Client: The target is dynein light chain from Alveolata: MGDHANEQIIDMPENSEMKSMKNDAFSQAKFAVENYKFENKISSHIKKFFDEKYGPNWHCVVGKHFNAYVSYDSKNFIFFYEGQLAILLYRKG

The starting nanobody is: QVQLVESGGGLVQAGGSLRLSCAASGSISNFLLLGWYRQAPGKQRELVAAIINESILVYADSVKGRFTLSRDNAKNTVYLQMNSLKPEDTAVYYCNVRQGTAYWGQGTQVTVSS

Consultant: All structures and binding effects here are computed predictions, not experimental findings.

Client: I only have budget for variants predicted to improve binding. Numbering sequentially along each chain, does p.Ile56Thr with p.Leu57Ile qualify?

Consultant: It doesn't; predicted binding falls sharply, and no reliable pose emerges. Both swaps are in the binder's CDR2, which pairs backbone to backbone with a target strand. Ile56 rests against the target's Phe66, Ala68 and Phe79, while Leu57 hydrogen-bonds to Ala68 and Val70 and leans on Tyr69. A smaller, polar threonine may suit that oily patch poorly, but the two swaps can't be separated.

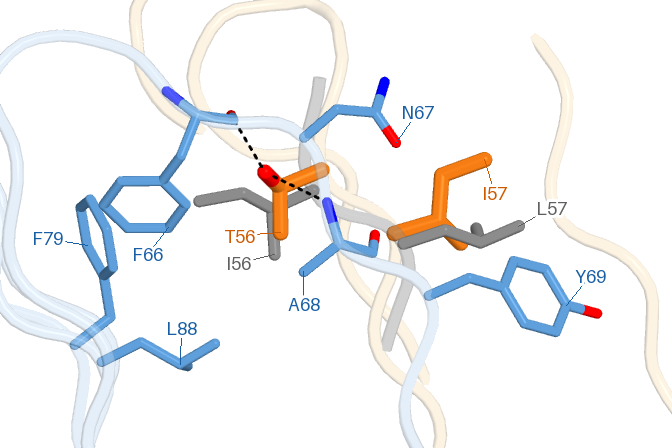
The swaps p.Ile56Thr and p.Leu57Ile near target Phe66, Ala68, Tyr69 and Phe79, with old side chains gray, new ones orange and target residues blue. Throughout, dashed lines are the polar contacts of just the one model drawn; the text counts only contacts that most of the models share.

Client: Assume p.Ile56Phe, p.Val58Tyr and p.Gly100Ser go into the starting design. Is binding predicted to drop?

Consultant: Yes, it's predicted to drop steeply, with no trustworthy pose. The binder's Val58 normally nestles against target Val70, Tyr72 and Phe77, and Gly100 in CDR3 only grazes Asn6 and Glu7. Two new aromatic rings could crowd the CDR2 interface, though no single swap can be blamed.

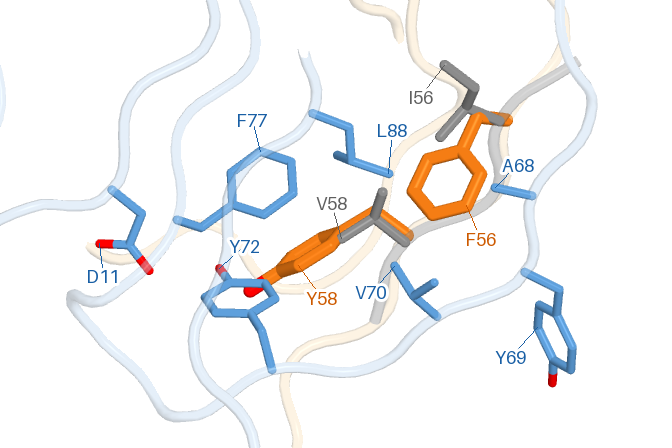
The swaps p.Ile56Phe and p.Val58Tyr laid onto the earlier pose, near target Ala68, Val70, Tyr72 and Phe77.

Client: Does p.Leu32Phe improve predicted binding?

Consultant: No, it's roughly neutral in the prediction. Leu32 in CDR1 touches the target's Glu7, and phenylalanine also reaches Gln8, Ile9 and Phe79. The binder's Ile52 picks up Phe77 too. The ring apparently fits, but extra contact brings no clear gain, so the starting sequence remains the working design.

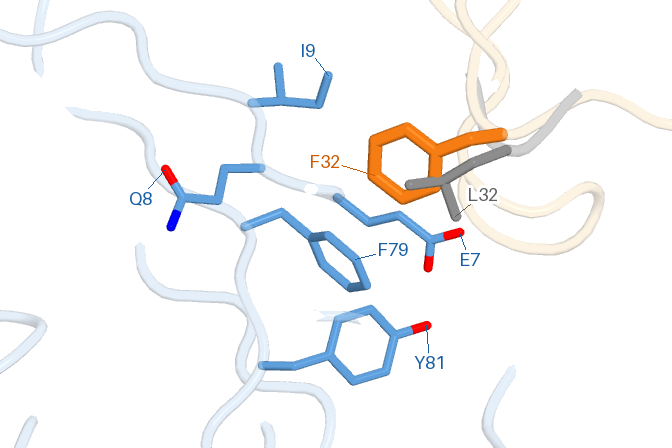
The swap p.Leu32Phe beside target Glu7, Gln8, Ile9 and Phe79.

Client: With p.Leu33Phe and p.Val58Ile, would the complex be more or less stable?

Consultant: Less stable, as modelled. Phe33 in CDR1 touches target Ile9 just as leucine does. Ile58 keeps Val70 and Phe77 but loses Tyr72. That loss may matter, although this pair doesn't isolate it.

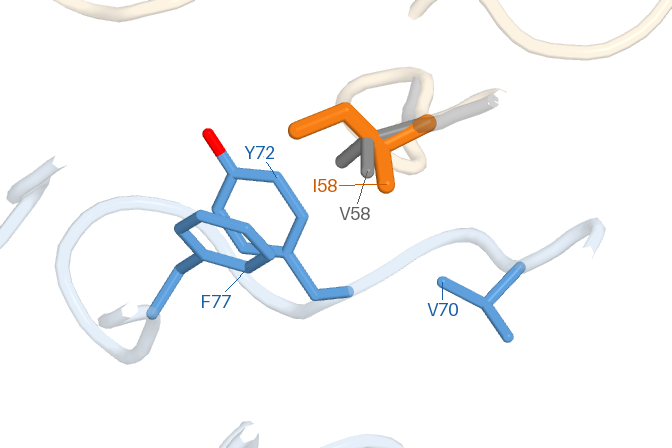
The swap p.Val58Ile among target Val70, Tyr72 and Phe77.

Client: After p.Ile56Ala, does the binder attach better than before?

Consultant: No, it's predicted to attach far less well, and it finds no convincing pose. Alanine removes most of the side chain that meets target Phe66, Ala68 and Phe79. Since this swap stands alone, it suggests that filling that hydrophobic patch helps anchor CDR2.

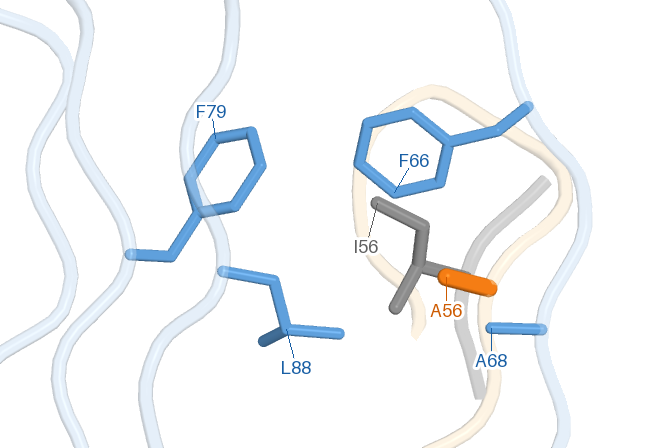
The swap p.Ile56Ala facing target Phe66, Ala68 and Phe79.

Client: Is the variant with p.Val58Ile alone a stronger binder?

Consultant: No, it's predicted to be much weaker. Ile58 holds on to target Tyr72 and Phe77 but loses Val70. In both variants so far it gives up one of valine's partners, so even an extra methylene seems too much here. The contacts don't explain why it fares worse alone than alongside Phe33.

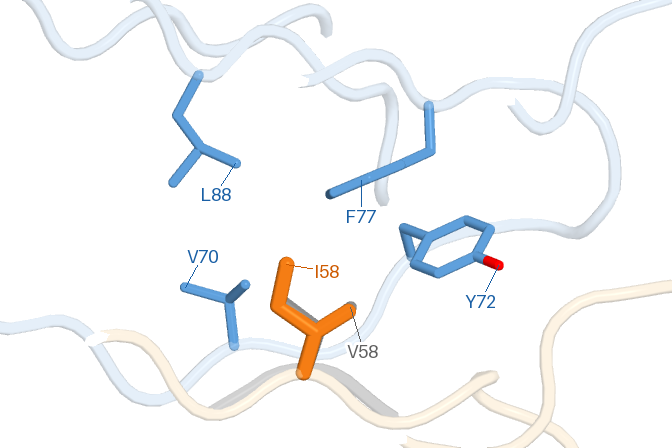
The swap p.Val58Ile with target Val70, Tyr72 and Phe77.

Client: Does p.Leu57Phe qualify for my budget?

Consultant: It qualifies; predicted binding goes up. Phe57 keeps the backbone hydrogen bonds to target Ala68 and Val70 and still lies against Tyr69, where ring-on-ring packing may help. Elsewhere, the binder's Leu33 gains Gln8 and Phe79, and its Leu47 gains Ile9, so the benefit could be partly indirect. Phe57 enters the working design.

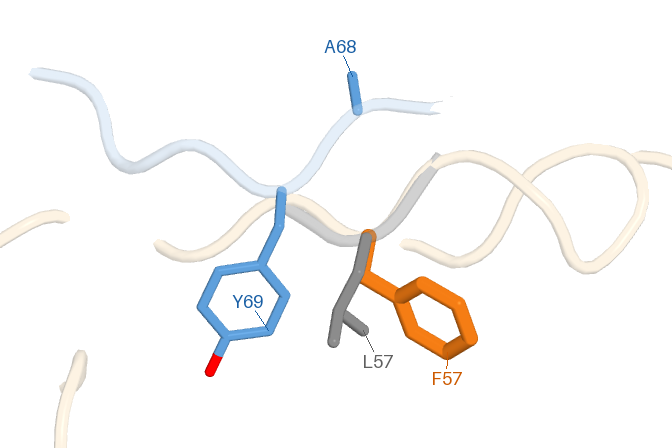
The swap p.Leu57Phe next to target Ala68 and Tyr69.

Client: Assume p.Ile52Trp is added. Is binding predicted to drop?

Consultant: Yes, a large drop is predicted. Ile52 in CDR2 sits against target Ile9 and Phe79, and tryptophan extends to Glu7 and Tyr81 as well. The binder's Asp61 gains a hydrogen bond to Ser71, but its Leu33 loses Glu7, Gln8 and Phe79. The bulky ring probably gains its contacts at the expense of CDR1.

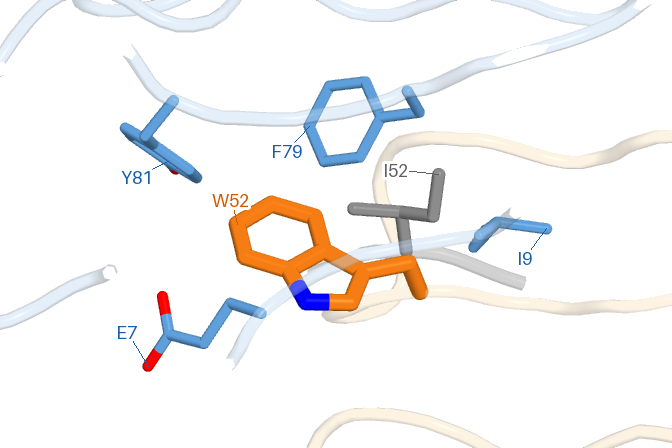
The swap p.Ile52Trp among target Glu7, Ile9, Phe79 and Tyr81.

Client: Do p.Ile52Leu, p.Ile56Asn and p.Phe57Ile together improve binding?

Consultant: No, they make predicted binding much worse, and the binder sits differently. Leu52 keeps target Ile9 but trades Phe79 for Tyr72 and Phe77. Asn56 leaves the hydrophobic patch and hydrogen-bonds to Tyr72, while Ile57 has no lasting contact. The strand pairing at position 57 is gone, perhaps because a polar residue at 56 can't anchor it, though any of the swaps could contribute.

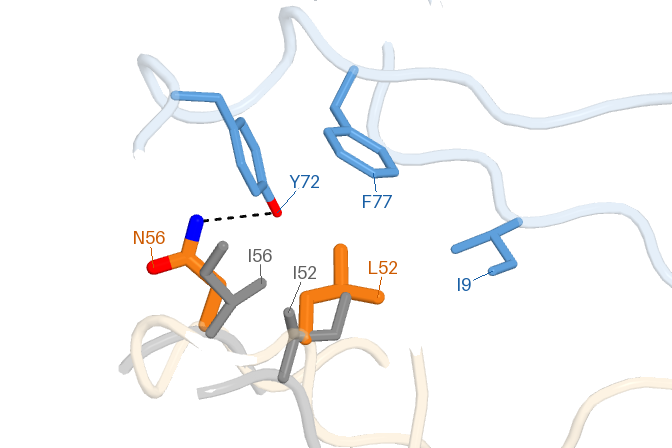
The swaps p.Ile52Leu and p.Ile56Asn, with the old binder laid onto the new pose, near target Ile9, Tyr72 and Phe77.

Client: With p.Asn53Gly, p.Phe57Leu and p.Val58Ile, would the complex be more or less stable?

Consultant: Far less stable in the prediction, with no dependable pose. Glycine removes the side chain of CDR2's Asn53, which hydrogen-bonds to target Tyr81, and Leu57 undoes the earlier gain. Ile58 is already unfavorable by itself, so this says little about position 53.

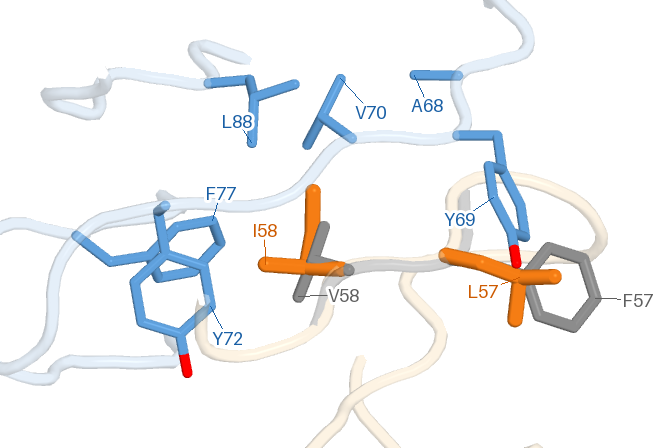
The swaps p.Val58Ile and p.Phe57Leu laid onto the earlier pose, near target Tyr69, Val70, Tyr72 and Phe77.

Client: After p.Phe57Pro, does the binder attach better?

Consultant: No, predicted attachment is far poorer, and no pose is credible. The binder's residue 57 pairs through its backbone with target Ala68 and Val70. Proline has no amide hydrogen to donate and bends a strand, so it probably disrupts that pairing, besides removing the ring beside Tyr69.

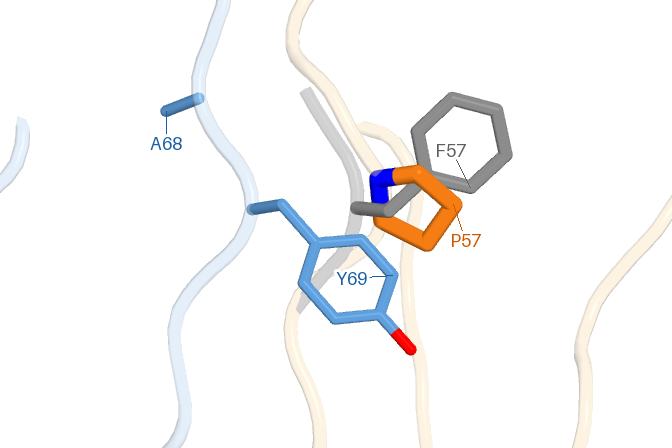
The swap p.Phe57Pro laid onto the earlier pose, beside target Ala68 and Tyr69.

Client: Is the p.Leu33Arg variant a stronger binder?

Consultant: No, it's predicted to be weaker. Arginine keeps target Glu7 and Ile9 but loses Gln8 and Phe79, and no salt bridge to Glu7 appears. The binder's Leu47 also loses Ile9, and its Ala60 loses Tyr72. A long, charged side chain seems a poor match for the nonpolar surface around Ile9.

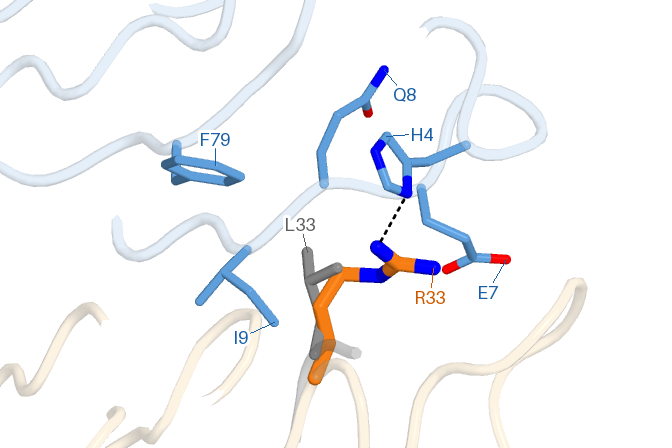
The swap p.Leu33Arg near target Glu7, Gln8, Ile9 and Phe79.

Client: Does p.Leu32Pro with p.Leu33Ile qualify for my budget?

Consultant: It qualifies; predicted binding rises. Pro32 still touches target Glu7, and Ile33 keeps Glu7, Gln8 and Ile9 while losing Phe79. In the binder's framework, Arg45 and Glu46 lose hydrogen bonds to Lys75 and Ser74, and Leu47 loses Ile9. The contacts therefore don't explain the gain. Proline and a beta-branched residue might steady CDR1, but that is conjecture. Both join Phe57 in the working design.

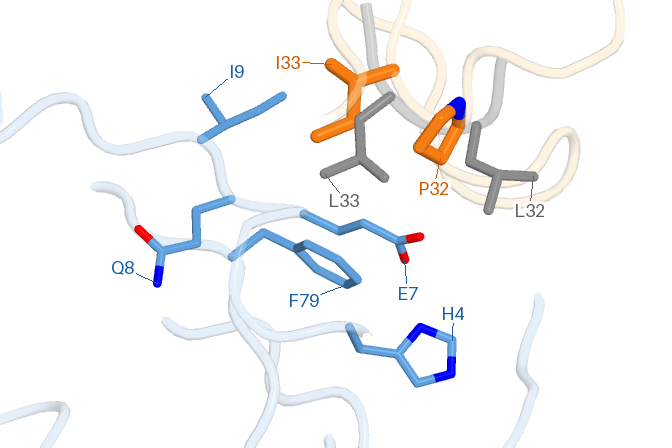
The swaps p.Leu33Ile and p.Leu32Pro near target Glu7, Gln8, Ile9 and Phe79.

Client: Assume p.Pro32Phe, p.Phe57Leu and p.Tyr59Thr are introduced. Is binding predicted to drop?

Consultant: No, it's predicted to rise. Phe32 adds target His4 and Tyr81 to its contact with Glu7. Leu57 keeps its backbone bonds and Tyr69. Thr59 in CDR2 gives up tyrosine's contact with Tyr69 but preserves the backbone bonds to Val70 and Tyr72, and threonine generally suits strands. The binder's Gln44 now touches Glu14 and Lys75, and Arg45 regains its bond to Lys75, while Asn53 loses its bond to Tyr81.

Earlier, Phe32 is neutral and Phe57 beats leucine, so Thr59 or the new context may matter, but neither is isolated. All three swaps carry into the working design, alongside Ile33.

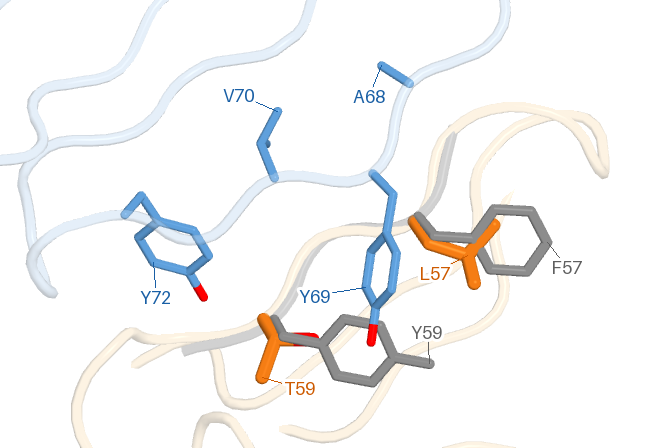
The swaps p.Tyr59Thr and p.Phe57Leu along target Ala68, Tyr69, Val70 and Tyr72.

Client: Do p.Ser55Gly, p.Ile56Ser and p.Val58Ile improve binding?

Consultant: No, predicted binding is much worse, and the pose changes. Ser55 in CDR2 hydrogen-bonds to the backbones of target Phe66 and Ala68 and touches Asn67, whereas Gly55 makes no stable contact. Ser56 leaves Phe66 and Phe79 for Tyr72, and Ile58 leaves its hydrophobic partners for Asp11. The set probably weakens several CDR2 anchors at once.

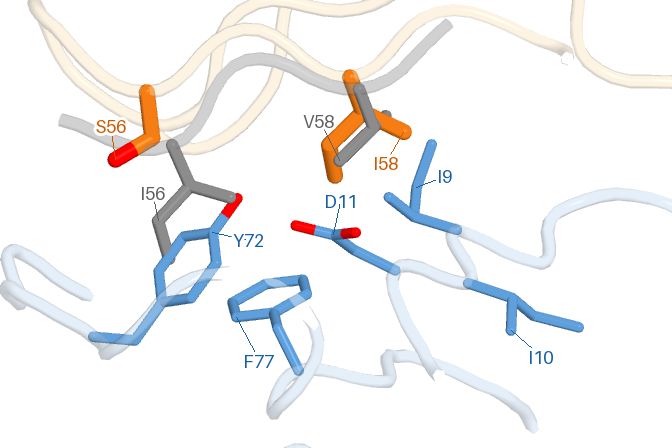
The swaps p.Val58Ile and p.Ile56Ser, with the old binder laid onto the new pose, near target Asp11, Tyr72 and Phe77.

Client: With p.Val58Trp and p.Arg98Tyr, would the complex be more or less stable?

Consultant: Much less stable, by prediction, and the pose is unresolved. Tryptophan is likely too large for a site that seems cramped even for isoleucine. The other swap replaces CDR3's Arg98, which hydrogen-bonds to the backbone of target Asn6, but its share of the loss is unknown.

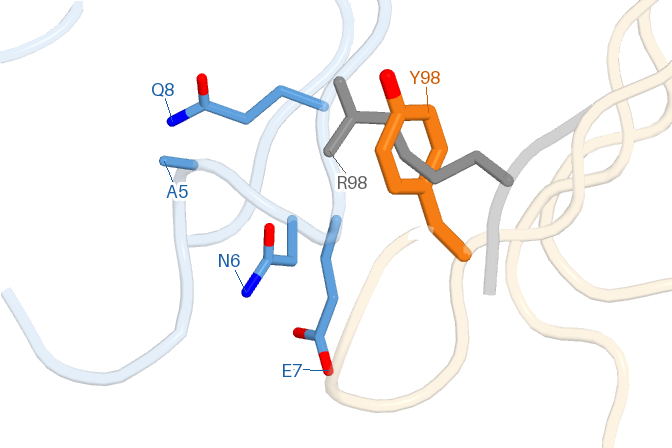
The swap p.Arg98Tyr near target Asn6, Glu7 and Gln8.

Client: After p.Ile33Leu, p.Ser55Gly and p.Leu57Thr, does the binder attach better?

Consultant: No, it's predicted to attach far less well. Leu33 keeps only target Ile9. Gly55 retains the backbone bond to Ala68 but loses Phe66 and Asn67, while Thr57 keeps leucine's contacts. The binder's Phe32 shifts from His4 and Tyr81 to Ile9 and Phe79, Asn53 regains Tyr81, and Leu47 loses Ile9. Losing serine's hydroxyl is a plausible cause, but it isn't tested alone.

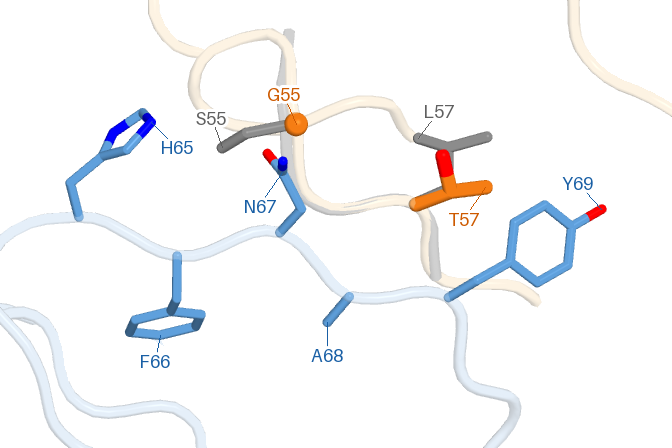
The swaps p.Leu57Thr and p.Ser55Gly along target Phe66, Asn67, Ala68 and Tyr69.

Client: Which design is best overall?

Consultant: The working design, which differs from the start by p.Leu32Phe, p.Leu33Ile and p.Tyr59Thr. It is predicted to bind far better than the start, with a confidently modelled interface.

Its sequence is: QVQLVESGGGLVQAGGSLRLSCAASGSISNFFILGWYRQAPGKQRELVAAIINESILVTADSVKGRFTLSRDNAKNTVYLQMNSLKPEDTAVYYCNVRQGTAYWGQGTQVTVSS

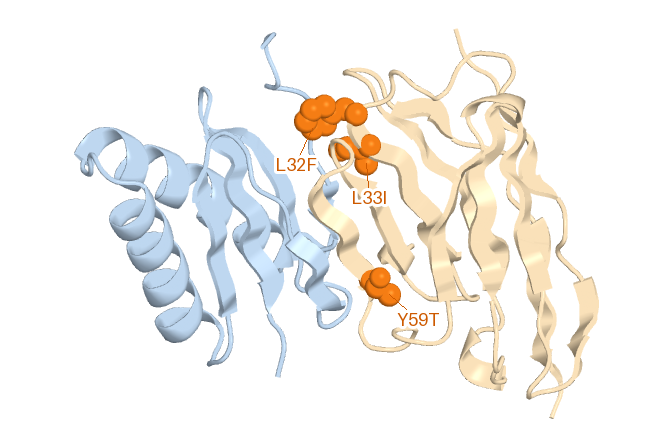
The whole final complex, with the target pale blue, the binder pale orange and side chains that differ from the start as orange spheres.

Client: What does this target want from a binder?

Consultant: The predictions favor a CDR2 that pairs with the target strand from Ala68 to Tyr72, through the backbones of binder residues 55, 57 and 59, continued by Asp61. They favor keeping Ser55 for its bond to Phe66, and aliphatic side chains of the original size facing the hydrophobic surface: Ile52 against Ile9 and Phe79, Ile56 against Phe66 and Phe79, and Val58 against Val70, Tyr72 and Phe77. Position 57 takes leucine or phenylalanine beside Tyr69, and threonine serves at 59.

In CDR1, the favored combination is Phe32 with a nonpolar Ile33 near the target's Glu7 to Ile9. The binder's Leu47 packing, its Asp61 salt bridge to Lys92 and its Arg98 bond to Asn6 also support the modelled interface, though none is tested alone.

The predictions argue against proline at 57, tryptophan at 52 and arginine at 33. Every variant that changes Ile56 or enlarges Val58 also fares worse, so they favor preserving the CDR2 fit over simply adding contacts.